# A minibinder for a Fusobacterium DUF3592 domain-containing protein

Target sequence: MGAGLVLIAVGVWLMMKKSKIEAEIYKGTIVGLTKFNRYYIVRFECDGEIVEAKTIEGGLLNSEDKVGEEIEIEYNKEQPEVCSIKGANRGYILIIAGIIFILIRAM

Starting binder, 88 residues: SIVDVIYELTGDENFAREFEEMLEEARRGPGSRDERRERARRRLRRVMRRIRRRLRRRYPVFSDDFLDQLLEIFEEMMLDQLEEAADQ

Predicted structure:
Amino acid sequence: MGAGLVLIAVGVWLMMKKSKIEAEIYKGTIVGLTKFNRYYIVRFECDGEIVEAKTIEGGLLNSEDKVGEEIEIEYNKEQPEVCSIKGANRGYILIIAGIIFILIRAM
Amino acid sequence: SIVDVIYELTGDENFAREFEEMLEEARRGPGSRDERRERARRRLRRVMRRIRRRLRRRYPVFSDDFLDQLLEIFEEMMLDQLEEAADQ
């Protein structure tokens, strides 16, 4: 019970955080990784200017093998240092996992 | 905490101890801060492969893509703690 509810609560909080961002979709190229190889640096064009932003999605599987690949990202000019990989729904994932955990334990 | 969540989801009795060892290594291990961070990252990757297998077995309803995304979130939270520990 406790772990499932914690996951749901964190997921809701992350969705509320993300919903405050007005974001447009851009197609960009991964040009590098941050120090510690956690986050991608994505280059794309926004309003006629070339922008490089760091993904908020970071994990152990990010690697230099992905440099040069094109990805779609969500970017908000009010937060110019960061972008989000399109379709990365971190809050949604936690909520679903929490619900499934609770349902399985209830059986 | 994330450690408690992982225990409740998997029943893995060793994870909490192993993560505490990773934190201590990040704080006080040999080498530069970057070397300590990288060693902790490698160890976390190995441990998370074990956690993935246990979650895969216990929750077959999760697709591989869903499980990978869930674990990426857990890993991000744990990496934040390891990096904070190394910076102290």
């Amino acid at each position: 019970m406790g772990a499932g509810l914690v996951l749901i609560a964190v997921g809701v909080w992350l969705m509320m955080k993300k919903s405050k961002i007005e974001a447009e979709i851009y197609k960009g190229t991964i040009v590098g990784l941050t120090k510690f190889n956690r986050y991608y640096i994505v280059r794309f064009e926004c309003d006629g200017e070339i922008v490089e932003a760091k993904t908020i999605e970071g994990g152990l599987l990010n690697s230099e093998d992905k440099v040069g690949e094109e990805i779609e990202i969500e970017y908000n000019k009010e937060q110019p240092e960061v972008c989000s990989i399109k379709g990365a729904n971190r809050g949604y994932i936690l909520i679903i996992a929490g619900i499934i955990f609770i349902l399985i334990r209830a059986m | 905490s994330i450690v408690d969540v992982i225990y409740e989801l998997t029943g893995d009795e060793n994870f909490a101890r192993e993560f505490e060892e990773m934190l201590e290594e990040a704080r006080r291990g040999p080498g530069s801060r970057d070397e300590r961070r990288e060693r902790a990252r490698r160890r976390l990757r190995r441990v998370m492969r074990r956690i993935r297998r246990r979650l895969r077995r216990r929750y077959p309803v999760f697709s591989d893509d869903f499980l990978d995304q869930l674990l990426e979130i857990f890993e991000e939270m744990m990496l934040d703690q390891l990096e904070e520990a190394a910076d102290q």

The site on this DUF3592 domain-containing protein has two parts. A hydrophobic helical surface, including Ile93, Ala97, Ile100 and Phe101, meets the binder's helix 1, early helix 4 and the loop before it. The binder's helix 3 and later helix 4 meet target loops and strands, where Phe36 and Leu60 lie near positively charged side chains.

All structures and binding changes here come from computation, not experiment. Each variant is compared with the parent sequence, meaning the best design up to that point.

## 1. L9E

Does L9E strengthen or weaken the complex?

Prediction: It strengthens it. In binder helix 1, Leu9 rests against target Phe101. Glu9 keeps that contact, reaches target Ala3 and forms a salt bridge with Arg105, the likely source of the gain. This variant becomes the parent sequence.

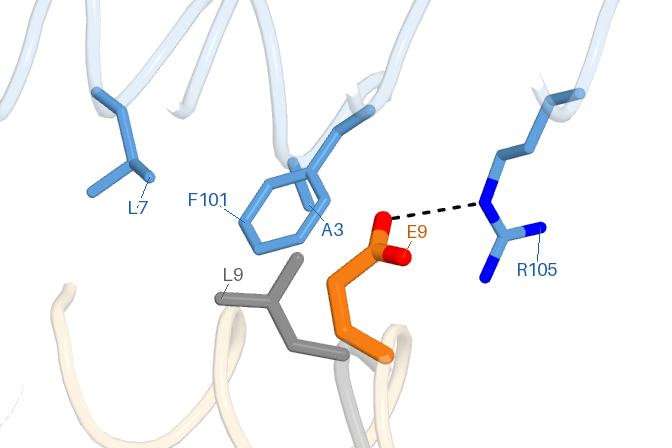
L9E, with the old side chain gray, the new one orange, and target Ala3, Leu7, Phe101 and Arg105 blue. Only one of the repeated predictions is pictured each time, with dashes for its possible hydrogen bonds; a bond that most other predictions lack is treated as absent in the text.

## 2. R37I, E76D and L79F

Do R37I, E76D and L79F do anything to binding?

Prediction: Yes, together they strengthen it. In helix 3, Ile37 still touches target Phe36. In helix 4, Asp76 gives up target Tyr39 and Gly58 but pairs with Arg38 as well as Arg90, while Phe79 covers target Arg38 in addition to Phe36. A closer fit around Arg38 may explain the gain, though no single mutation can be credited. All three are carried forward.

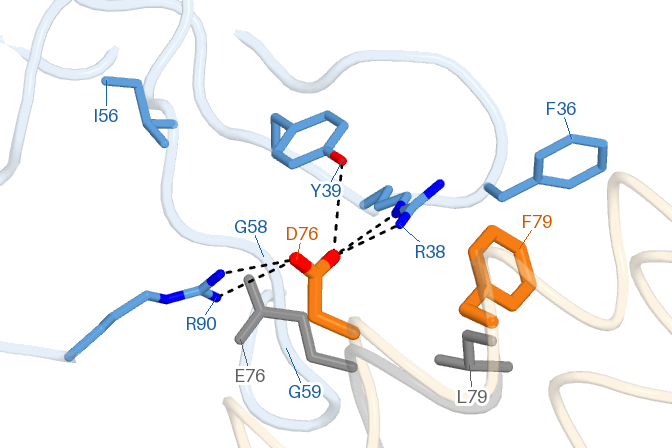
E76D and L79F near target Phe36, Arg38, Tyr39 and Arg90.

## 3. Q69R

Does Q69R reduce affinity for the target?

Prediction: No, affinity seems steady. Glutamine and arginine both lean on target Ile93 from helix 4, and the added charge finds no partner. The parent sequence stays.

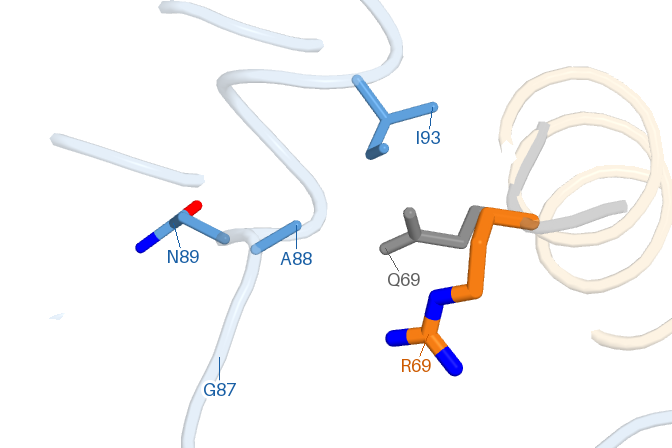
Q69R beside target Ala88 and Ile93.

## 4. Y59M, I73V and F79L

If Y59M, I73V and F79L were the only changes, would binding remain the same?

Prediction: No, it would decrease. Met59 in the binder's loop still meets target Phe101 and Ile104, but in helix 4, Val73 loses target Ile93 and Leu79 loses target Phe36. The smaller side chains probably bury less hydrophobic surface, though their effects are not separated. The variant is dropped.

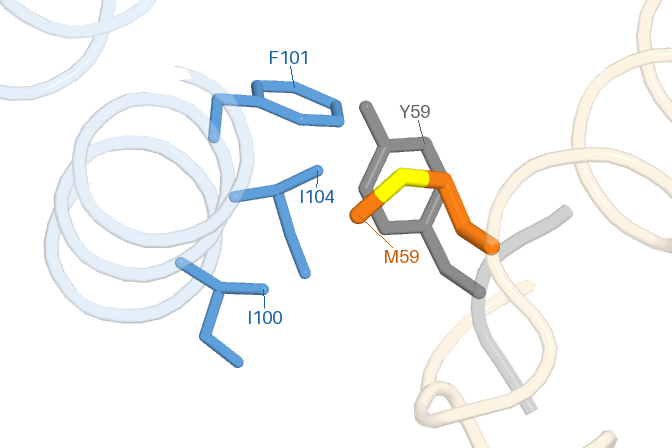
Y59M with target Ile100, Phe101 and Ile104.

## 5. L70Q

For binding, is L70Q an upgrade or a downgrade?

Prediction: A large downgrade. Leu70 in helix 4 sits against target Ile93 and Ala97, and with glutamine the complex cannot be modelled reliably. A polar amide probably pays to shed its water here without gaining hydrogen bonds. Leu70 stays.

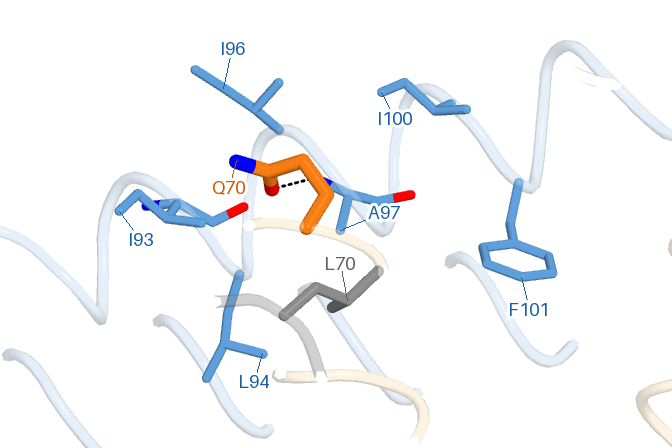
L70Q facing target Ile93, Leu94 and Ala97.

## 6. R45G

Is R45G a good or bad idea for binding?

Prediction: Neither, really; binding holds steady. Arg45 in helix 3 only grazes target Leu60, and glycine makes no lasting contact, so there seems little to lose in this parent sequence. Arginine is kept.

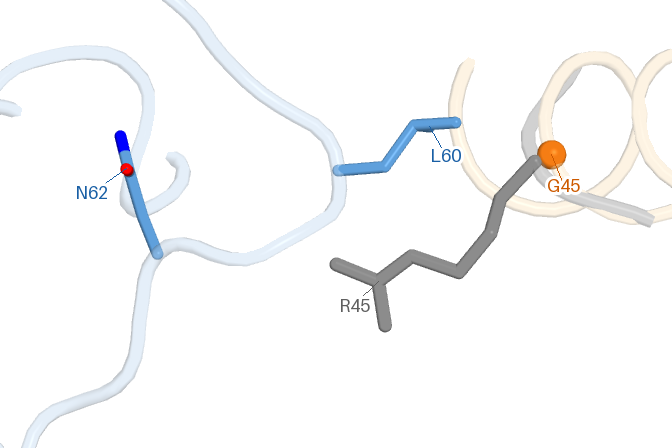
R45G near target Leu60 and Asn62.

## 7. Y59W, F62L and I73Q

Do Y59W, F62L and I73Q strengthen or weaken the complex?

Prediction: They weaken it greatly. Binder loop residues Tyr59 and Phe62 together cover target Ala97, Ile100, Phe101 and Ile104, while Ile73 in helix 4 meets target Arg90, Ile93 and Leu94. The variant has no dependable bound model and is set aside. Polar Gln73 on a hydrophobic surface is one suspect, but reshaping the loop side chains could also matter.

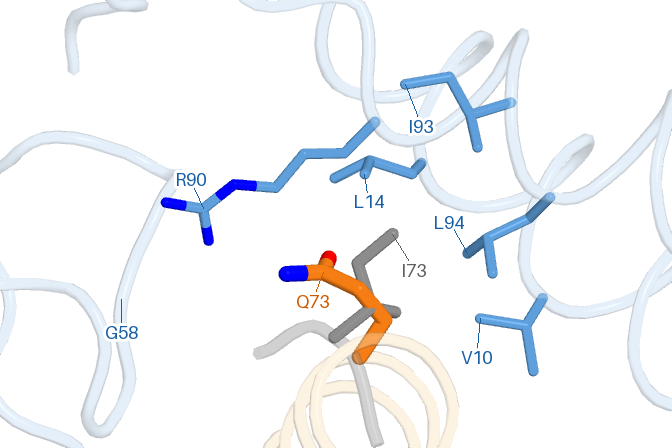
I73Q among target Arg90, Ile93 and Leu94.

## 8. R54F

Does R54F affect binding at all?

Prediction: Not really, it is neutral. Neither side chain holds on to the target from this helix 3 position, so the ring presumably has nothing to bury itself against. The parent sequence is unchanged.

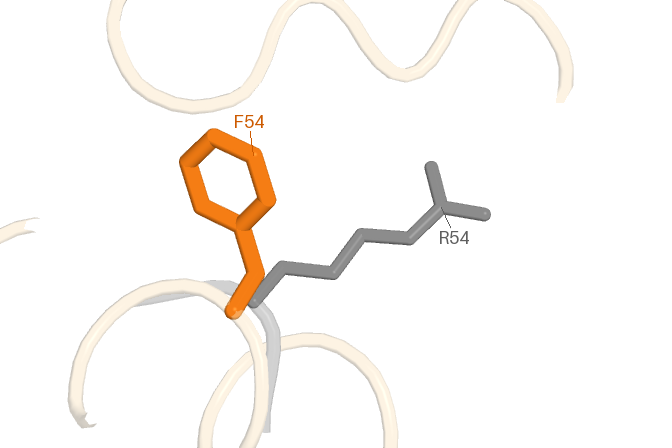
R54F, with no target residue close enough to draw.

## 9. L44Y

Does L44Y lower the binder's affinity?

Prediction: No, it seems about the same. Leu44 in helix 3 merely brushes target Leu60, and the larger tyrosine establishes no consistent contact. The mutation is not kept.

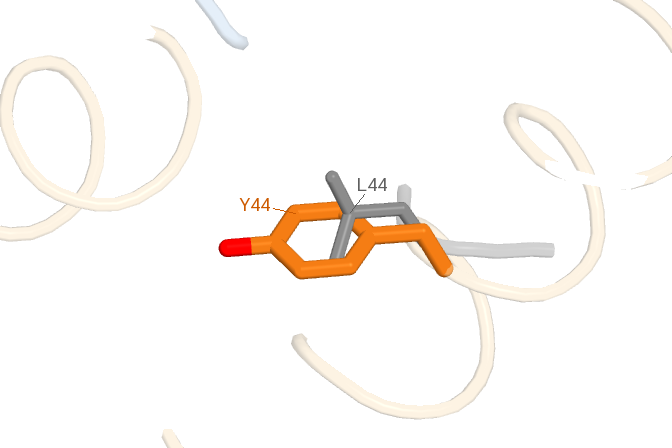
L44Y, with no target residue near enough to show.

## 10. D34L, E38H and D76Y

With D34L, E38H and D76Y as the only differences, would binding stay the same?

Prediction: No, it would fall sharply. In helix 3, binder Asp34 pairs with target Lys35, and both it and binder Glu38 touch target Phe36; their replacements lose these contacts. In helix 4, Tyr76 lies against target Tyr39 and Gly58 but forfeits the salt bridges to Arg38 and Arg90. Removing three acids beside a positive surface is a plausible cause, and none of the mutations is kept.

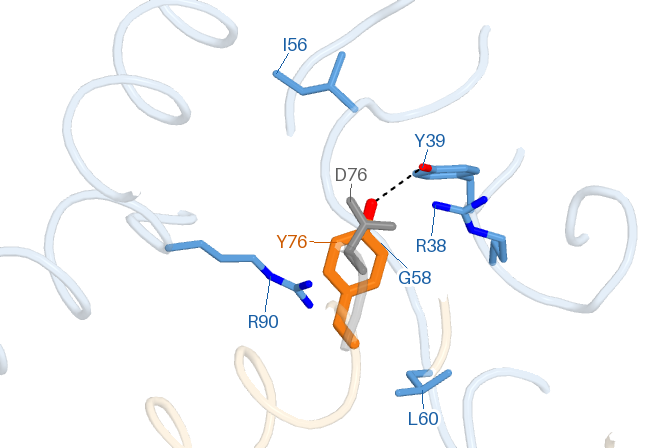
D76Y with target Arg38, Tyr39, Gly58 and Arg90.

## 11. R41Y, Q69E and M77E

Is the variant with R41Y, Q69E and M77E an upgrade or a downgrade for binding?

Prediction: A downgrade. In helix 3, Tyr41 touches target Phe36 and Arg38 but lacks arginine's hydrogen bond to the Phe36 backbone. In helix 4, Glu69 keeps target Ile93, while Glu77 loses methionine's faint contact with target Val10 and Leu94. The lost bond or the new charges near hydrophobic residues could be responsible. The parent sequence stands.

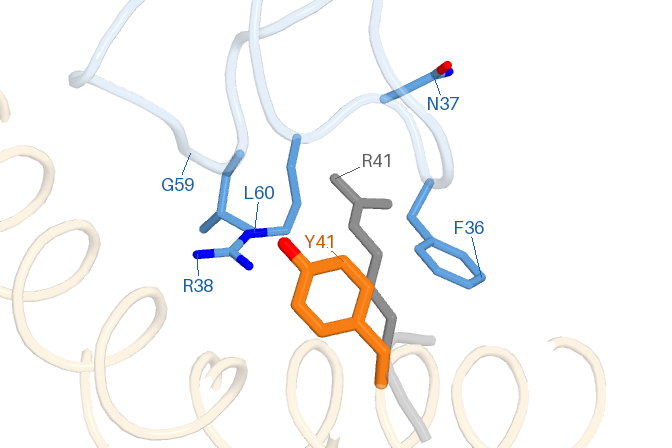
R41Y beside target Phe36, Arg38 and Leu60.

## 12. F62Y

How about F62Y: good or bad for binding?

Prediction: Bad; binding drops. In the binder's loop, Tyr62 retains target Ile100 and Phe101 but loses Ala97, and neighboring binder Val61 slips off Ile100. Tyrosine adds only a hydroxyl, which suggests that this patch has little tolerance for extra bulk or polarity. Phe62 stays.

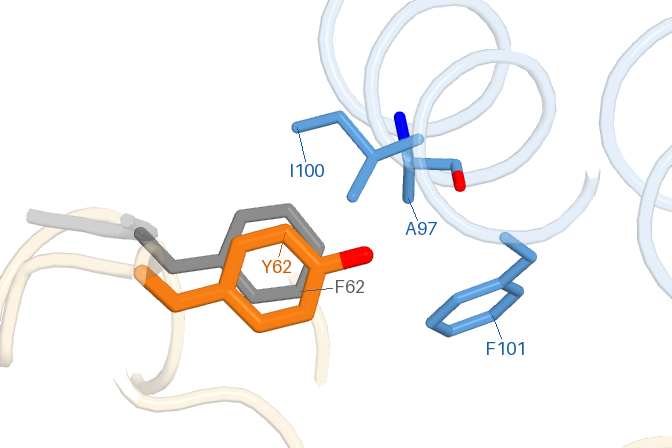
F62Y against target Ala97, Ile100 and Phe101.

## 13. E8D

Does E8D make the complex stronger or weaker?

Prediction: Neither. In helix 1, the shorter Asp8 loses a hydrogen bond to the backbone of target Ala3. It still touches that residue, and its own backbone still bonds to target Arg105, so the lost bond appears dispensable. Glu8 remains.

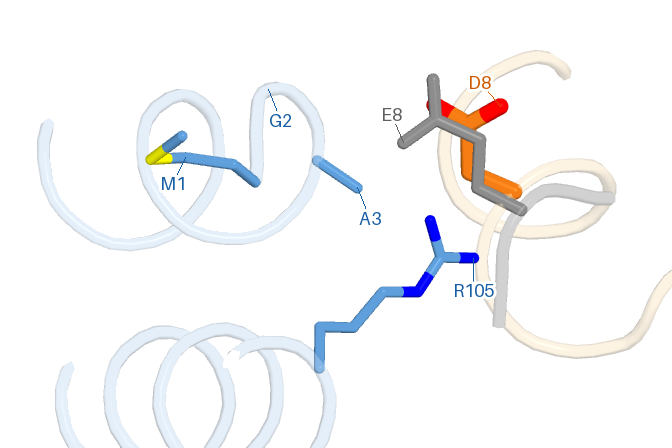
E8D near target Ala3 and Arg105.

## 14. E8V

Does E8V do anything to binding?

Prediction: Not really. Valine also preserves the contact with target Ala3 and the backbone bond to Arg105. Together with E8D, this suggests that binder position 8 needs neither glutamate's length nor its charge. The variant is not adopted.

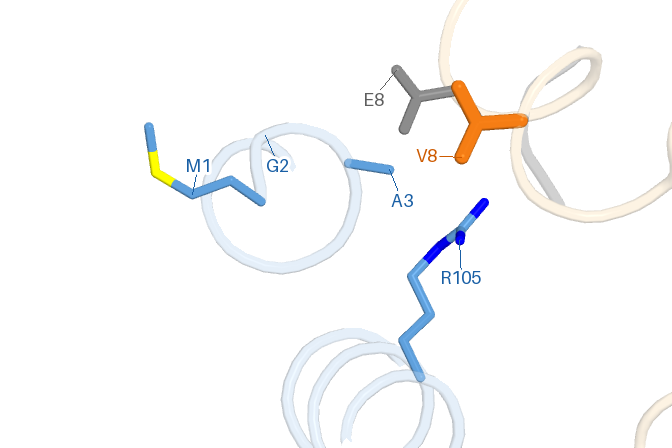
E8V near target Gly2, Ala3 and Arg105.

## 15. E75A

Does E75A reduce affinity for the target?

Prediction: No, affinity seems to increase greatly. In helix 4, Glu75 touches target Leu60, whereas Ala75 meets both Leu60 and Leu61. Binder Arg45 gains hydrogen bonds to the backbones of both, although binder Asp76 loses its salt bridge to target Arg90. A small, uncharged side chain probably lets the target's loop settle closer. This variant becomes the parent sequence.

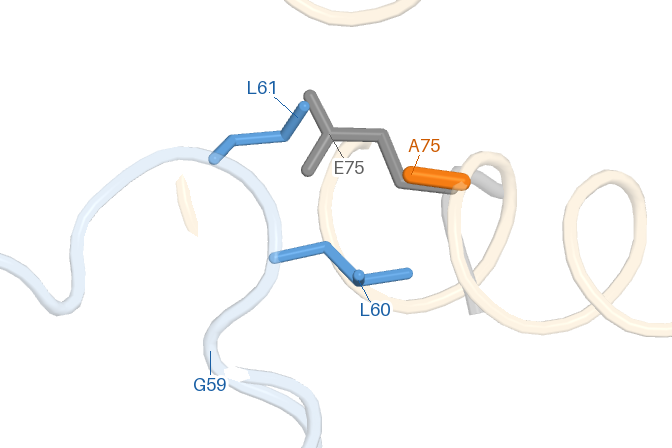
E75A beside target Gly59, Leu60 and Leu61.

## 16. E9D, F62N and E72R

If only E9D, F62N and E72R were introduced, would binding be unchanged?

Prediction: No, it would drop steeply. In the parent sequence, Glu9 pairs with target Arg105, Phe62 covers the hydrophobic helix, and Glu72 in helix 4 hydrogen-bonds to the backbone of target Leu60, Leu61 and Asn62. The variant cannot be placed on the target with confidence and is discarded. A shorter acid, a lost ring and a reversed charge could each contribute.

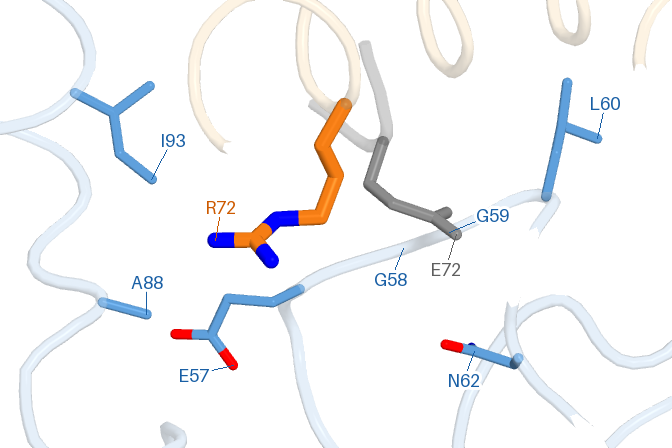
E72R with target Gly58, Gly59, Leu60 and Asn62.

## 17. E9Q

Is E9Q an upgrade or a downgrade for binding?

Prediction: A downgrade. Gln9 in helix 1 keeps target Phe101 but loses Ala3 and the salt bridge to Arg105, and binder Glu8 loses its backbone bond to that arginine. Glutamine is about glutamate's size, so this result, like the comparison with leucine, points to the value of the charge. Glu9 stays.

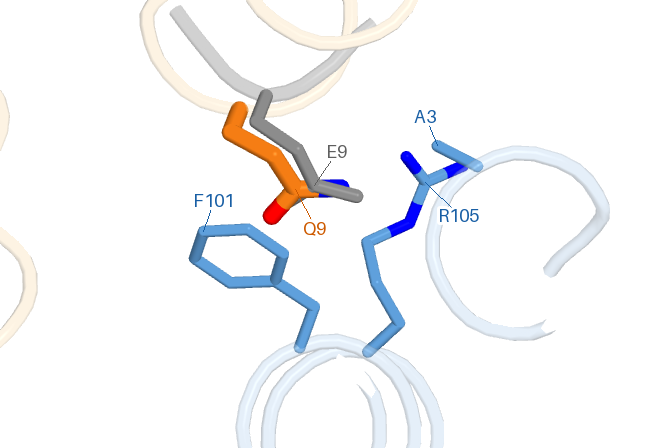
E9Q with target Ala3, Phe101 and Arg105.

## What does this target want from a binder?

The best design carries L9E, R37I, E75A, E76D and L79F. It is predicted to bind far better than the start, with a confidently modelled interface.

Final sequence: SIVDVIYEETGDENFAREFEEMLEEARRGPGSRDERIERARRRLRRVMRRIRRRLRRRYPVFSDDFLDQLLEIFADMMFDQLEEAADQ

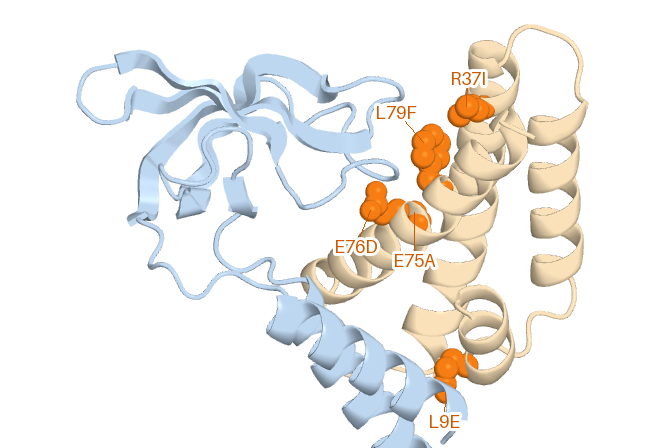
The final complex, with the target pale blue, the binder pale orange and side chains that differ from the start as orange spheres.

Against the target's hydrophobic helix, the predictions favor nonpolar binder residues: Phe62, Leu70 and probably Ile73, which changes only alongside other mutations. Near the target's positive charges they favor acids: Glu9 for Arg105 and, on evidence from combined mutations, Asp34 for Lys35 and Asp76 for Arg38, with binder Phe79 covering target Phe36.

At the target's Leu60 and Leu61, they favor a small residue, Ala75, with binder Arg45 and Glu72 bonding to the loop's backbone. Binder positions 8, 44, 54 and 69 tolerate the single mutations tried, without predicted benefit. The predictions argue against polar groups at binder positions 62 and 70, glutamate at 75, and removing the acids that face target Lys35, Arg38 and Arg105.